# Changing an antibody Fv against an ECF sigma factor

The target was an actinomycete RNA polymerase sigma-24 subunit of the ECF subfamily, possibly just one domain of it. Sigma factors direct RNA polymerase to promoters.

Target sequence: MRVPGVEQERKEFADFYQRCRDNCLRAVLAATGDRALAEDLVAEAFARAWASWRKVSRHPAPAAWVVRTALNVRVSWWRRRRREIALDGHDLPRLDDDVRDVDQAMLAAIRRLPKRQREVIVLRVWLDLDTNTVADELGISPRTVAVHLSRATAALRAQFVPVTS

Starting Fv: VH: QVQLVESGPEMRKPGESLKISCKTSGYNFRSYYIAWVRQLPGKGLQWMGIIFHDGSDIRYHPSVQGHVTMSTDSSLTTAYLQWSSLKASDTGIYYCARFYGGGAFGMGFDSWGQGTLVTVSS VL: DIQLTQSPDSLAVSLGERATINCKSSQSLLQSDTKLDYLAWYQHKSGQPPKLLFFWAFFRRSGVSDRFSGSGSGTDFTLTIDNLQAEDVALYYCQHVGRYTSNFGQGTKLEIK

Backbone model:
């Protein structure tokens, strides 16, 4: 028998998932550079968000919680799960079509950034979180966030130096 | 494959109403804004406004504010541009385009419709 | 409101040579926190919809030839096309992609001399 509060929580989570899944996936893809890995990490992060939905739904930035959780999932668990999914992988959901539009040069450029710079830029750019919110999520100062953003941007610019003949 | 398919060419007289459409496919309609951009005869591209998939955020360029109405139908994954009273100066090509949005993003309009020719003459 | 002025309005360049298109903004497009300029470039060929070439002023979109480069920051931006090809004949536009408005420059017509 379902309790009425549980039904409302399921609806709230479903609405959150539909609203945020694609943005979270873009952020994780930008940070990892591997579409199959990003899909697995995001799926795991949303599963964890449901398991802690009361906490996550009250979080100031639930999408940031999901992205950060996805980036912290242990790689060894992912590798085992990825093999299982690939063995079953016909007729996958079409939800991934939006991710194919992420610019491949941008994915490559982001992947070359140091970890902290990647985290800061994906939270600020894809999730549109202000500096203070990014700082709170990552447990660093707003000044440190600003330094990471500046360095990330400079590194991205350096990768697009014109080719000379 | 992302597609934006606009309704066909339109001919009208000044004072008449018109509603043109932009049918989208191949992406999650709920994740993007739709922008409308026009090109008047002899002129460049002019941004007209943006609309979010559920109509919750609509922004018009001041030059078209009050003259056009943007709307969406999420169940049909379609955006609309509408005039209640066309002017001869509305003659031009009207594009819809997909825009990621989300505030401070400067990533531009990455997918475009083919354009709708609107001709308004006496 | 942010206005963009391109120069020149038109230019003719020989095949294999370099074309340079400038865009000047009435206000700085540099975001102080991200250090990104919210400036895009488009190519618009007759009979086709516009094509996004660059965003953030310098970031070349996948599938765009590396003969194209974008540079500049703040108020002054440049699109450069090296080794000009016949297929590059088009109108080129810069755009401020802002939170509230997204105005285009007036356009620059590029032709083969």
């Amino acid at each position: 028998m379902r309790v009425p509060g549980v039904e409302q929580e399921r609806k709230e989570f479903a609405d959150f998932y539909q609203r945020c899944r694609d943005n979270c996936l873009r952020a994780v893809l930008a940070a990892t550079g591997d579409r199959a890995l990003a899909e697995d990490l995001v799926a795991e992060a949303f599963a964890r968000a449901w398991a802690s939905w009361r906490k996550v739904s009250r979080h100031p930035a639930p999408a940031a919680w999901v992205v950060r959780t996805a980036l912290n999932v242990r790689v060894s668990w992912w590798r085992r799960r990825r093999r299982e999914i690939a063995l079953d992988g016909h007729d996958l959901p079409r939800l991934d079509d939006d991710v194919r539009d992420v610019d491949q040069a941008m994915l490559a450029a982001i992947r070359r950034l140091p970890k902290r710079q990647r985290e800061v830029i994906v939270l600020r750019v894809w999730l549109d979180l202000d500096t203070n919110t990014v700082a709170d999520e990552l447990g660093i100062s707003p000044r440190t966030v600003a330094v990471h953003l500046s360095r990330a941007t400079a590194a991205l610019r350096a990768q697009f130096v014109p080719v000379t003949s | 494959q992302v597609q934006l398919v606009e309704s066909g060419p339109e001919m009208r007289k000044p004072g008449e109403s018109l509603k043109i459409s932009c049918k989208t496919s191949g992406y999650n309609f709920r994740s993007y804004y739709i922008a409308w951009v026009r090109q008047l005869p002899g002129k460049g591209l002019q941004w007209m406004g943006i609309i979010f998939h559920d109509g919750s955020d609509i922004r018009y360029h001041p030059s078209v504010q009050g003259h056009v109405t943007m709307s969406t139908d999420s169940s049909l994954t379609t955006a609309y541009l509408q005039w209640s009273s066309l002017k001869a100066s509305d003659t031009g090509i009207y594009y819809c385009a997909r825009f990621y949005g989300g505030g401070a993003f400067g990533m531009g309009f990455d997918s475009w419709g083919q354009g709708t020719l609107v001709t308004v003459s006496s | 409101d942010i206005q963009l002025t391109q120069s020149p309005d038109s230019l003719a360049v020989s095949l294999g040579e370099r074309a340079t298109i400038n865009c000047k903004s009435s206000q700085s497009l540099l975001q102080s926190d991200t250090k990104l300029d919210y400036l895009a470039w488009y190519q618009h060929k007759s009979g086709q919809p516009p094509k996004l070439l660059f965003f953030w002023a310098f970031f070349r979109r996948s599938g765009v030839s590396d003969r194209f480069s974008g540079s500049g920051s703040g108020t002054d931006f440049t699109l450069t096309i090296d080794n000009l090809q016949a297929e590059d004949v088009a109108l080129y536009y810069c755009q401020h992609v802002g939170r509230y408005t997204s105005n285009f420059g007036q356009g620059t017509k590029l032709e083969i001399k």

The starting site combined charged target residues (Asp22, Arg26, Asp101, Asp103, Arg124, Asp128, Arg157) with hydrophobic ones (Met106, Val125, Trp126, Phe160). Numbering runs sequentially along each chain and follows no antibody scheme.

Every structure and binding effect described here was computed, and none was measured. A script chose the changes, applying each step to the best design so far, called the working design.

## 1. Heavy-chain G26R and F105G, light-chain K35F

Heavy-chain Gly26 in CDR-H1 had no steady contact, while Phe105 in CDR-H3 rested on target Val125, Trp126 and Asp128. Light-chain Lys35 in CDR-L1 lay against target Ser150 and Thr153.

The variant was a far better predicted binder and became the working design. Light-chain Phe35 extended its packing to target Ala146 and Leu149, keeping a backbone hydrogen bond to Arg157. Heavy-chain Arg26 and Gly105 only grazed the target, but Tyr100 and Met107 now reached target Trp126. An aromatic ring plausibly suited the partly nonpolar helix face, though no single change could be credited.

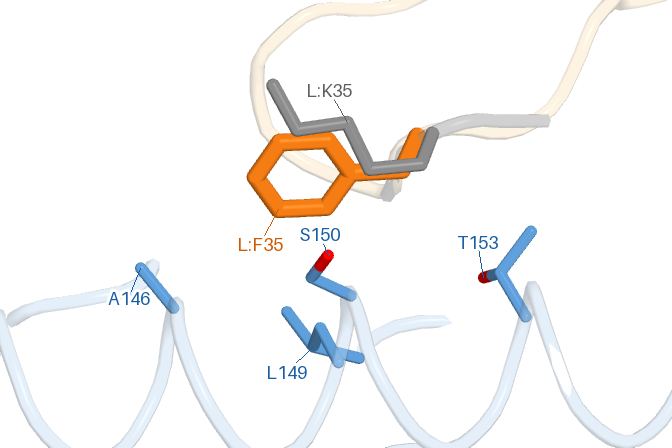
Light-chain K35F beside target Ala146, Leu149, Ser150 and Thr153, with the old side chain gray, the new one orange and target residues blue. Throughout, dashed lines are the polar contacts of just the one model drawn; only those that persist from model to model count as bonds in the text.

## 2. Heavy-chain R30S, light-chain R61L

Heavy-chain Arg30 in CDR-H1 brushed target Gln18 and Arg19. Light-chain Arg61 in CDR-L2 formed a salt bridge with target Asp103.

Predicted binding was about the same, so the working design stayed. Ser30 skimmed Gln18, and Leu61 leaned on Asp103. The salt bridge seemed dispensable, or its loss was offset.

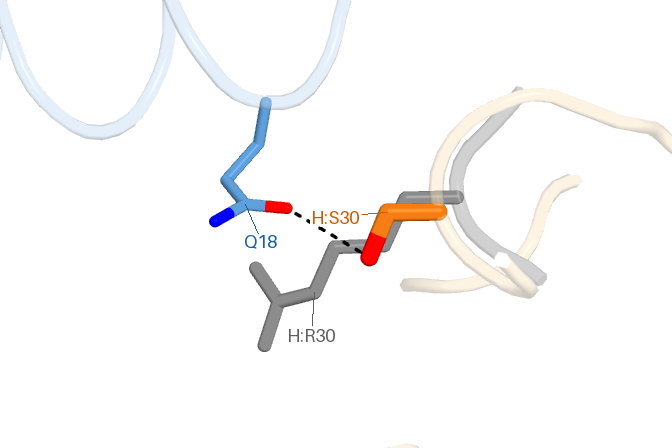
Heavy-chain R30S beside target Gln18.

## 3. Heavy-chain Y100L and M107F

Both CDR-H3 residues touched target Trp126. Tyr100 also hydrogen-bonded to its backbone and lay against target Asn23.

By the model, this pair was about as likely to bind, and it was not kept. Leu100 barely reached target Arg26, whereas Phe107 covered target Met106, Val125 and Trp126. Extra hydrophobic packing may have balanced the lost tyrosine contacts.

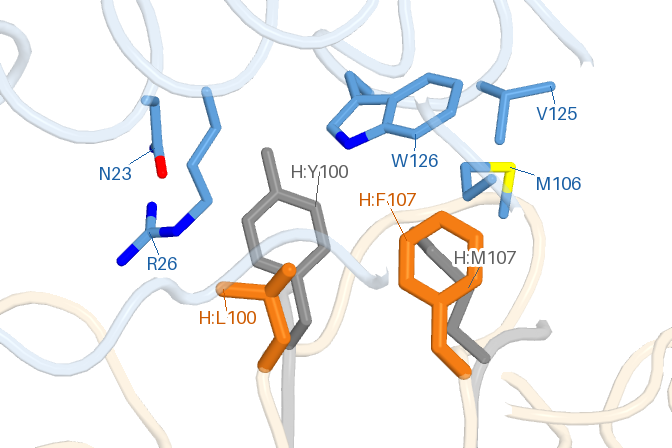
Heavy-chain Y100L and M107F with target Asn23, Arg26, Met106, Val125 and Trp126.

## 4. Heavy-chain A104P, light-chain D33E

Heavy-chain Ala104 in CDR-H3 sat against target Asp128. Light-chain Asp33 in CDR-L1 made a salt bridge to target Arg124.

The result was a poorer predicted binder and was dropped. Glu33 kept the bridge, but Pro104 hardly touched Asp128, and heavy-chain Tyr100 lost target Asn23 and Trp126. Proline may have reshaped its loop, or the longer acid may have fitted less well.

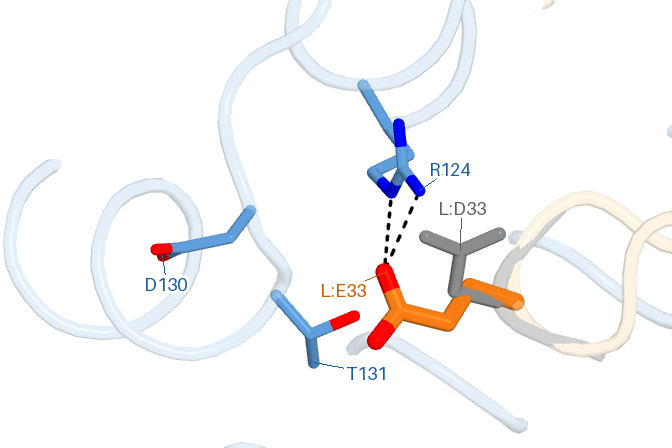
Light-chain D33E near target Arg124, Asp130 and Thr131.

## 5. Light-chain S62T

Ser62 in CDR-L2 hydrogen-bonded to target Asp103 and the backbone of Gln104 and Ala105.

Predicted binding hardly moved, and serine stayed. Thr62 made the same bonds, presumably because it also offered a hydroxyl.

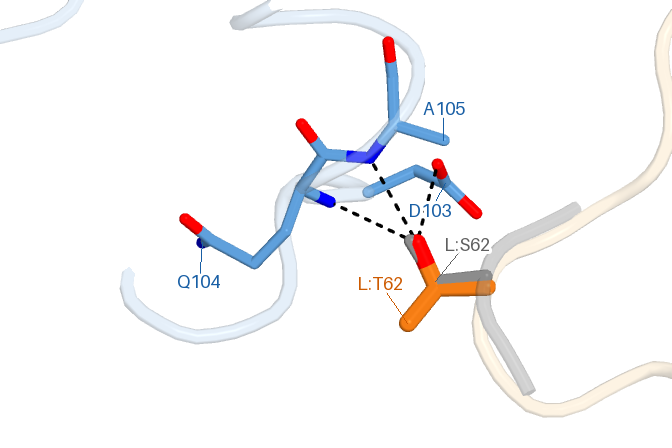
Light-chain S62T with target Asp103, Gln104 and Ala105.

## 6. Heavy-chain Y27H, light-chain D33W and L36T

Heavy-chain Tyr27 in CDR-H1 grazed target Asp97 and Asp98. In CDR-L1, light-chain Asp33 paired with target Arg124, and Leu36 rested on target Thr153.

This variant was far less likely to bind, by the model, and was discarded. No reliable bound structure emerged. Replacing a small acid with a bulky indole was one possible cause, but the other changes could have contributed.

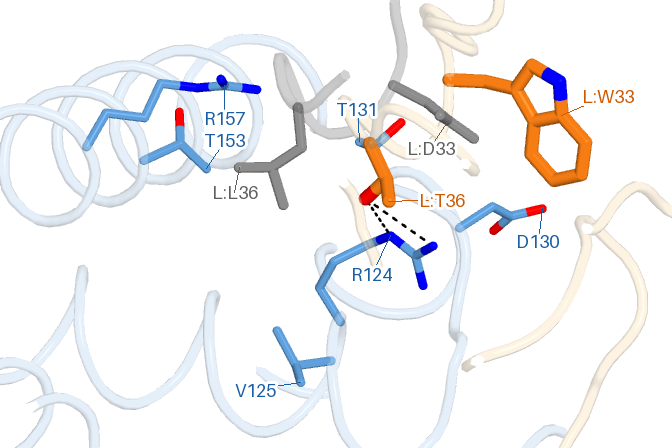
Light-chain D33W and L36T near target Arg124, Val125, Asp130, Thr131, Thr153 and Arg157.

## 7. Light-chain D33L

Here only Asp33, the salt-bridge partner of target Arg124, was changed.

Leucine gave a far poorer predicted binder, again without a trustworthy placement, so aspartate stayed. Leucine resembles aspartate in shape but has no charge, which suggested that a sizeable nonpolar group suited this spot badly.

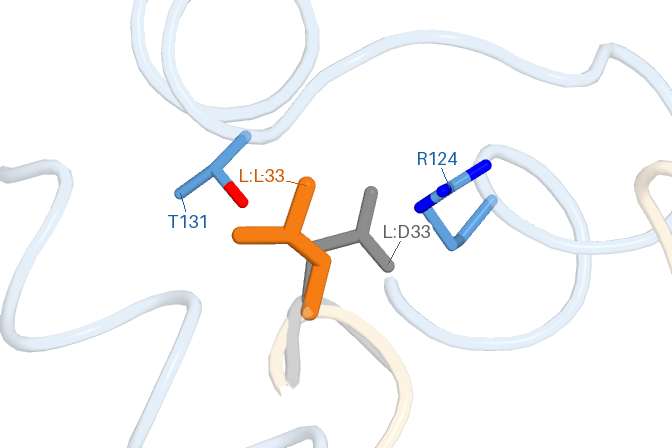
Light-chain D33L near target Arg124 and Thr131.

## 8. Heavy-chain Y32W, light-chain D33A and R99K

Heavy-chain Tyr32 in CDR-H1 packed against and hydrogen-bonded to target Arg26. Light-chain Asp33 paired with target Arg124, and light-chain Arg99 in CDR-L3 with target Asp128.

The model made this combination less likely to bind, and it was set aside. Trp32 lay on target Asp101, Ala33 made just a backbone hydrogen bond to Arg124, and Lys99 scarcely reached Asp128. Any of the lost polar interactions could have mattered. Still, the complex held together with alanine at 33, hinting that leucine had cost more than the salt bridge alone.

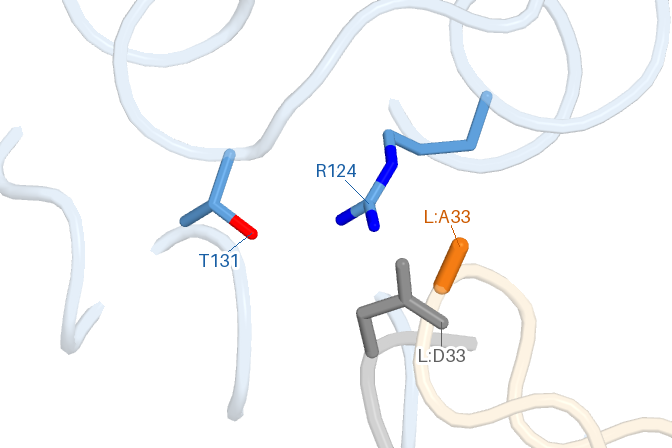
Light-chain D33A near target Arg124 and Thr131.

## 9. Light-chain F35L and F59Y

Phe35 covered target Ala146, Leu149, Ser150 and Thr153. Phe59 in CDR-L2 lay on target Ala105, Met106, Ala109 and Phe160.

Together the changes made a poorer predicted binder, so both phenylalanines remained. Leu35 no longer reached Ala146. Tyr59 gained hydrogen bonds to target Asp103 and the Met106 backbone but lost Ala109. The new bonds apparently did not repay the lost nonpolar packing.

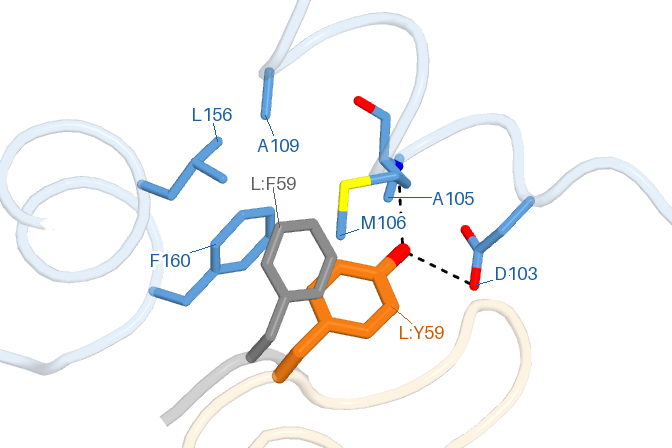
Light-chain F59Y among target Asp103, Ala105, Met106, Ala109, Leu156 and Phe160.

## 10. Heavy-chain R26G and N28T

In CDR-H1, Arg26 brushed target Asp98, and Asn28 hydrogen-bonded to target Asp22.

The variant was a comparable predicted binder and was not adopted. Gly26 made no lasting contact, and Thr28 touched Asp22 without the hydrogen bond. This partial reversal suggested that G26R had contributed little in step 1.

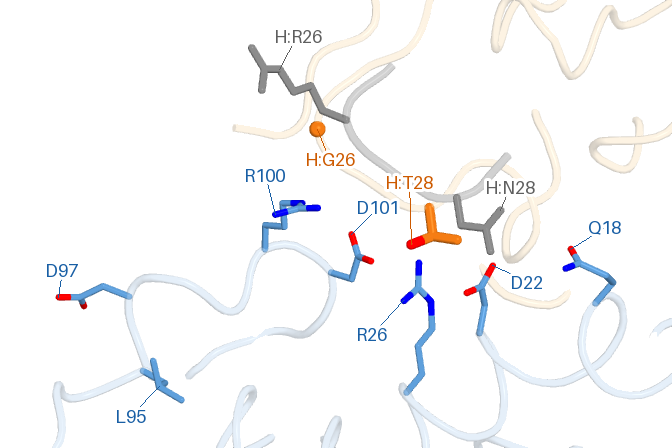
Heavy-chain N28T and R26G near target Gln18, Asp22, Arg26, Asp97, Arg100 and Asp101.

## 11. Heavy-chain R30L

Arg30 made only glancing contact with target Gln18 and Arg19.

Leucine left the modelled likelihood of binding about level, and the working design stood. Leu30 settled against Gln18. Taken with step 2, this pointed to a tolerant position at the rim.

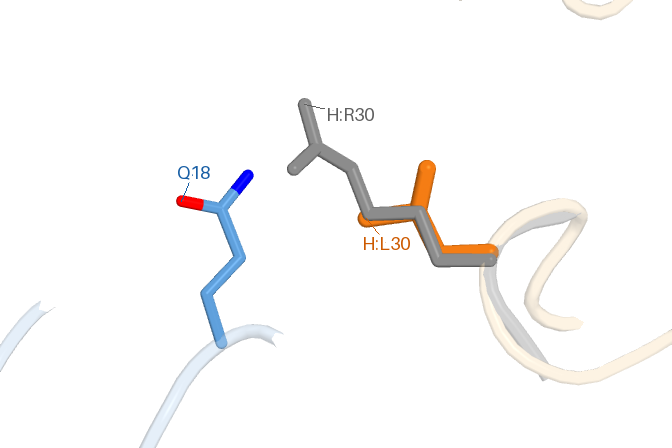
Heavy-chain R30L beside target Gln18.

## 12. Heavy-chain R98M, light-chain F58K

Heavy-chain Arg98 in CDR-H3 bridged to target Asp101, close to the like charge of target Arg26. Light-chain Phe58 in CDR-L2 packed against target Leu156, Arg157 and Phe160.

By the model, the variant was less likely to bind, and it went no further. The Fv shifted, Met98 had no steady partner, and Lys58 merely grazed target Val161. Either the lost salt bridge or the loss of a ring from a largely hydrophobic patch could explain it.

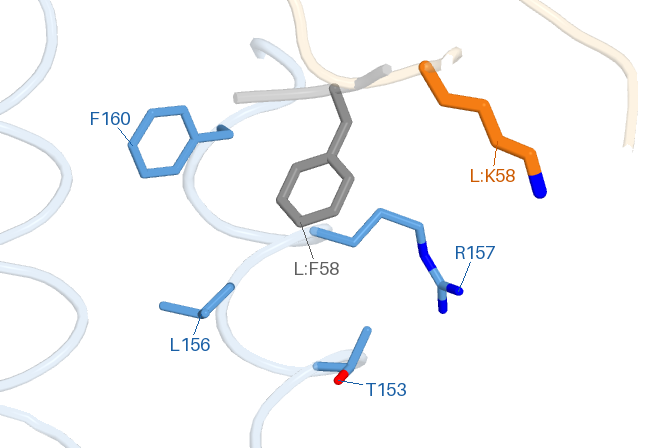
Light-chain F58K near target Thr153, Leu156, Arg157 and Phe160.

## 13. Light-chain D33M, R60F and S62H

Asp33 paired with target Arg124, Arg60 in CDR-L2 rested on target Phe160, and Ser62 hydrogen-bonded to target Asp103, Gln104 and Ala105.

This far poorer predicted binder was rejected, and it had no dependable bound structure. Methionine at 33 echoed the leucine result, although the CDR-L2 changes could not be cleared.

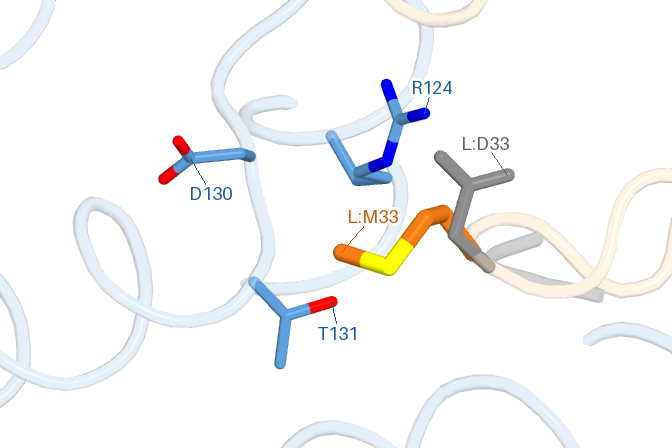
Light-chain D33M, laid onto the working design's pose, near target Arg124, Asp130 and Thr131.

## 14. Heavy-chain M107K

Met107 in CDR-H3 lay against target Trp126.

With lysine the Fv was more likely to bind, by the model, and this became the working design. Lys107 formed a salt bridge with target Asp101. The Fv also shifted, bringing light-chain Phe55 onto target Asp101 and Val102, while heavy-chain Asn28 left target Asp22. The gain probably reflected both the charge pair and the new seating.

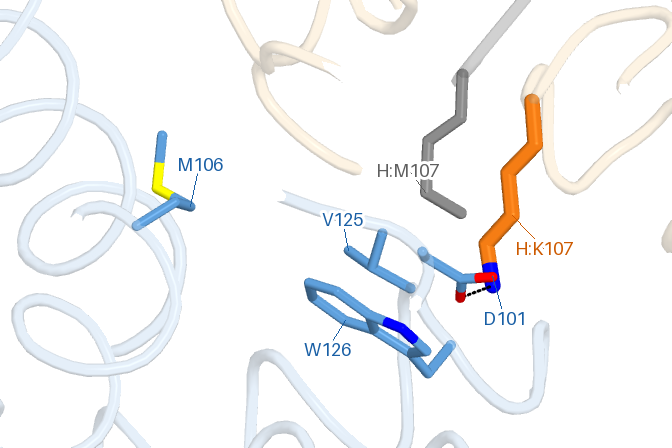
Heavy-chain M107K with target Asp101, Met106, Val125 and Trp126.

## 15. Heavy-chain Y100V, light-chain S62Y

In the shifted complex, heavy-chain Tyr100 hydrogen-bonded to target Asn23 and touched target Arg26. Light-chain Ser62 now hydrogen-bonded to target Arg100.

The pair gave a better predicted binder and was carried forward. Val100 kept the Arg26 contact. Tyr62 packed against and hydrogen-bonded to Arg100, adding a backbone-to-backbone bond with target Asp101. Heavy-chain Tyr32 also gained a hydrogen bond to target Asp22. The smaller valine may have let neighbours settle while the new ring supported the arginine, but the effects were not separated.

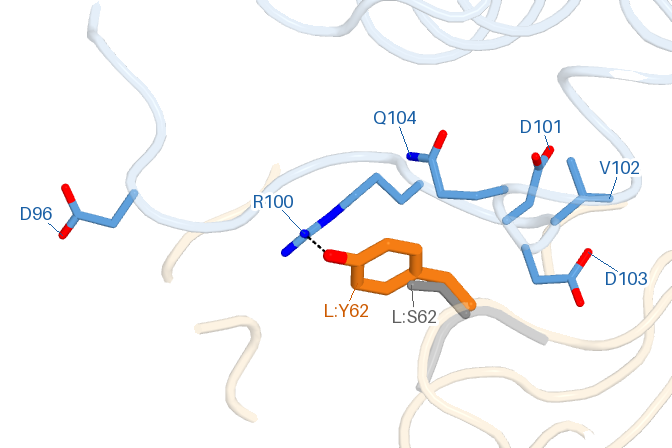
Light-chain S62Y near target Asp96, Arg100, Asp101, Val102, Asp103 and Gln104.

## The resulting design

The best design came from step 15, a far better predicted binder than the start, with a confidently modelled interface. It carried heavy-chain G26R, Y100V, F105G and M107K, and light-chain K35F and S62Y.

Final Fv: VH: QVQLVESGPEMRKPGESLKISCKTSRYNFRSYYIAWVRQLPGKGLQWMGIIFHDGSDIRYHPSVQGHVTMSTDSSLTTAYLQWSSLKASDTGIYYCARFVGGGAGGKGFDSWGQGTLVTVSS VL: DIQLTQSPDSLAVSLGERATINCKSSQSLLQSDTFLDYLAWYQHKSGQPPKLLFFWAFFRRYGVSDRFSGSGSGTDFTLTIDNLQAEDVALYYCQHVGRYTSNFGQGTKLEIK

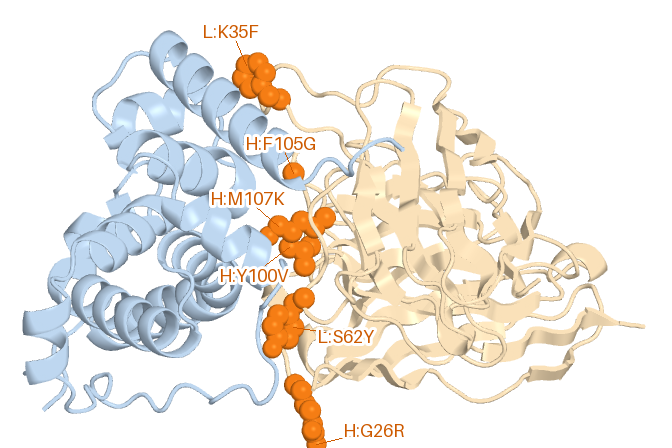
The whole final complex, with the target pale blue, the binder pale orange and side chains that differ from the start as orange spheres.

## What the target wants

The predictions favored complementary charges, most clearly light-chain Asp33 facing target Arg124 and heavy-chain Lys107 facing target Asp101, both tested by single changes. Light-chain Asp37 also paired with target Arg157, but was never varied.

They also favored aromatic side chains, on evidence from combined changes. Light-chain Phe35 covered the target's Ala146 to Thr153 helix face, and Phe58 and Phe59 covered the patch around target Met106, Leu156 and Phe160. Light-chain Tyr62 met target Arg100, and heavy-chain Tyr32 met target Asp22 and Arg26. Valine sufficed at heavy-chain 100, and heavy-chain 30 tolerated varied chemistry.

The predictions argued most strongly against large nonpolar residues at light-chain 33. More tentatively, they disfavored proline at heavy-chain 104 and replacing the phenylalanines at light-chain 35, 58 and 59.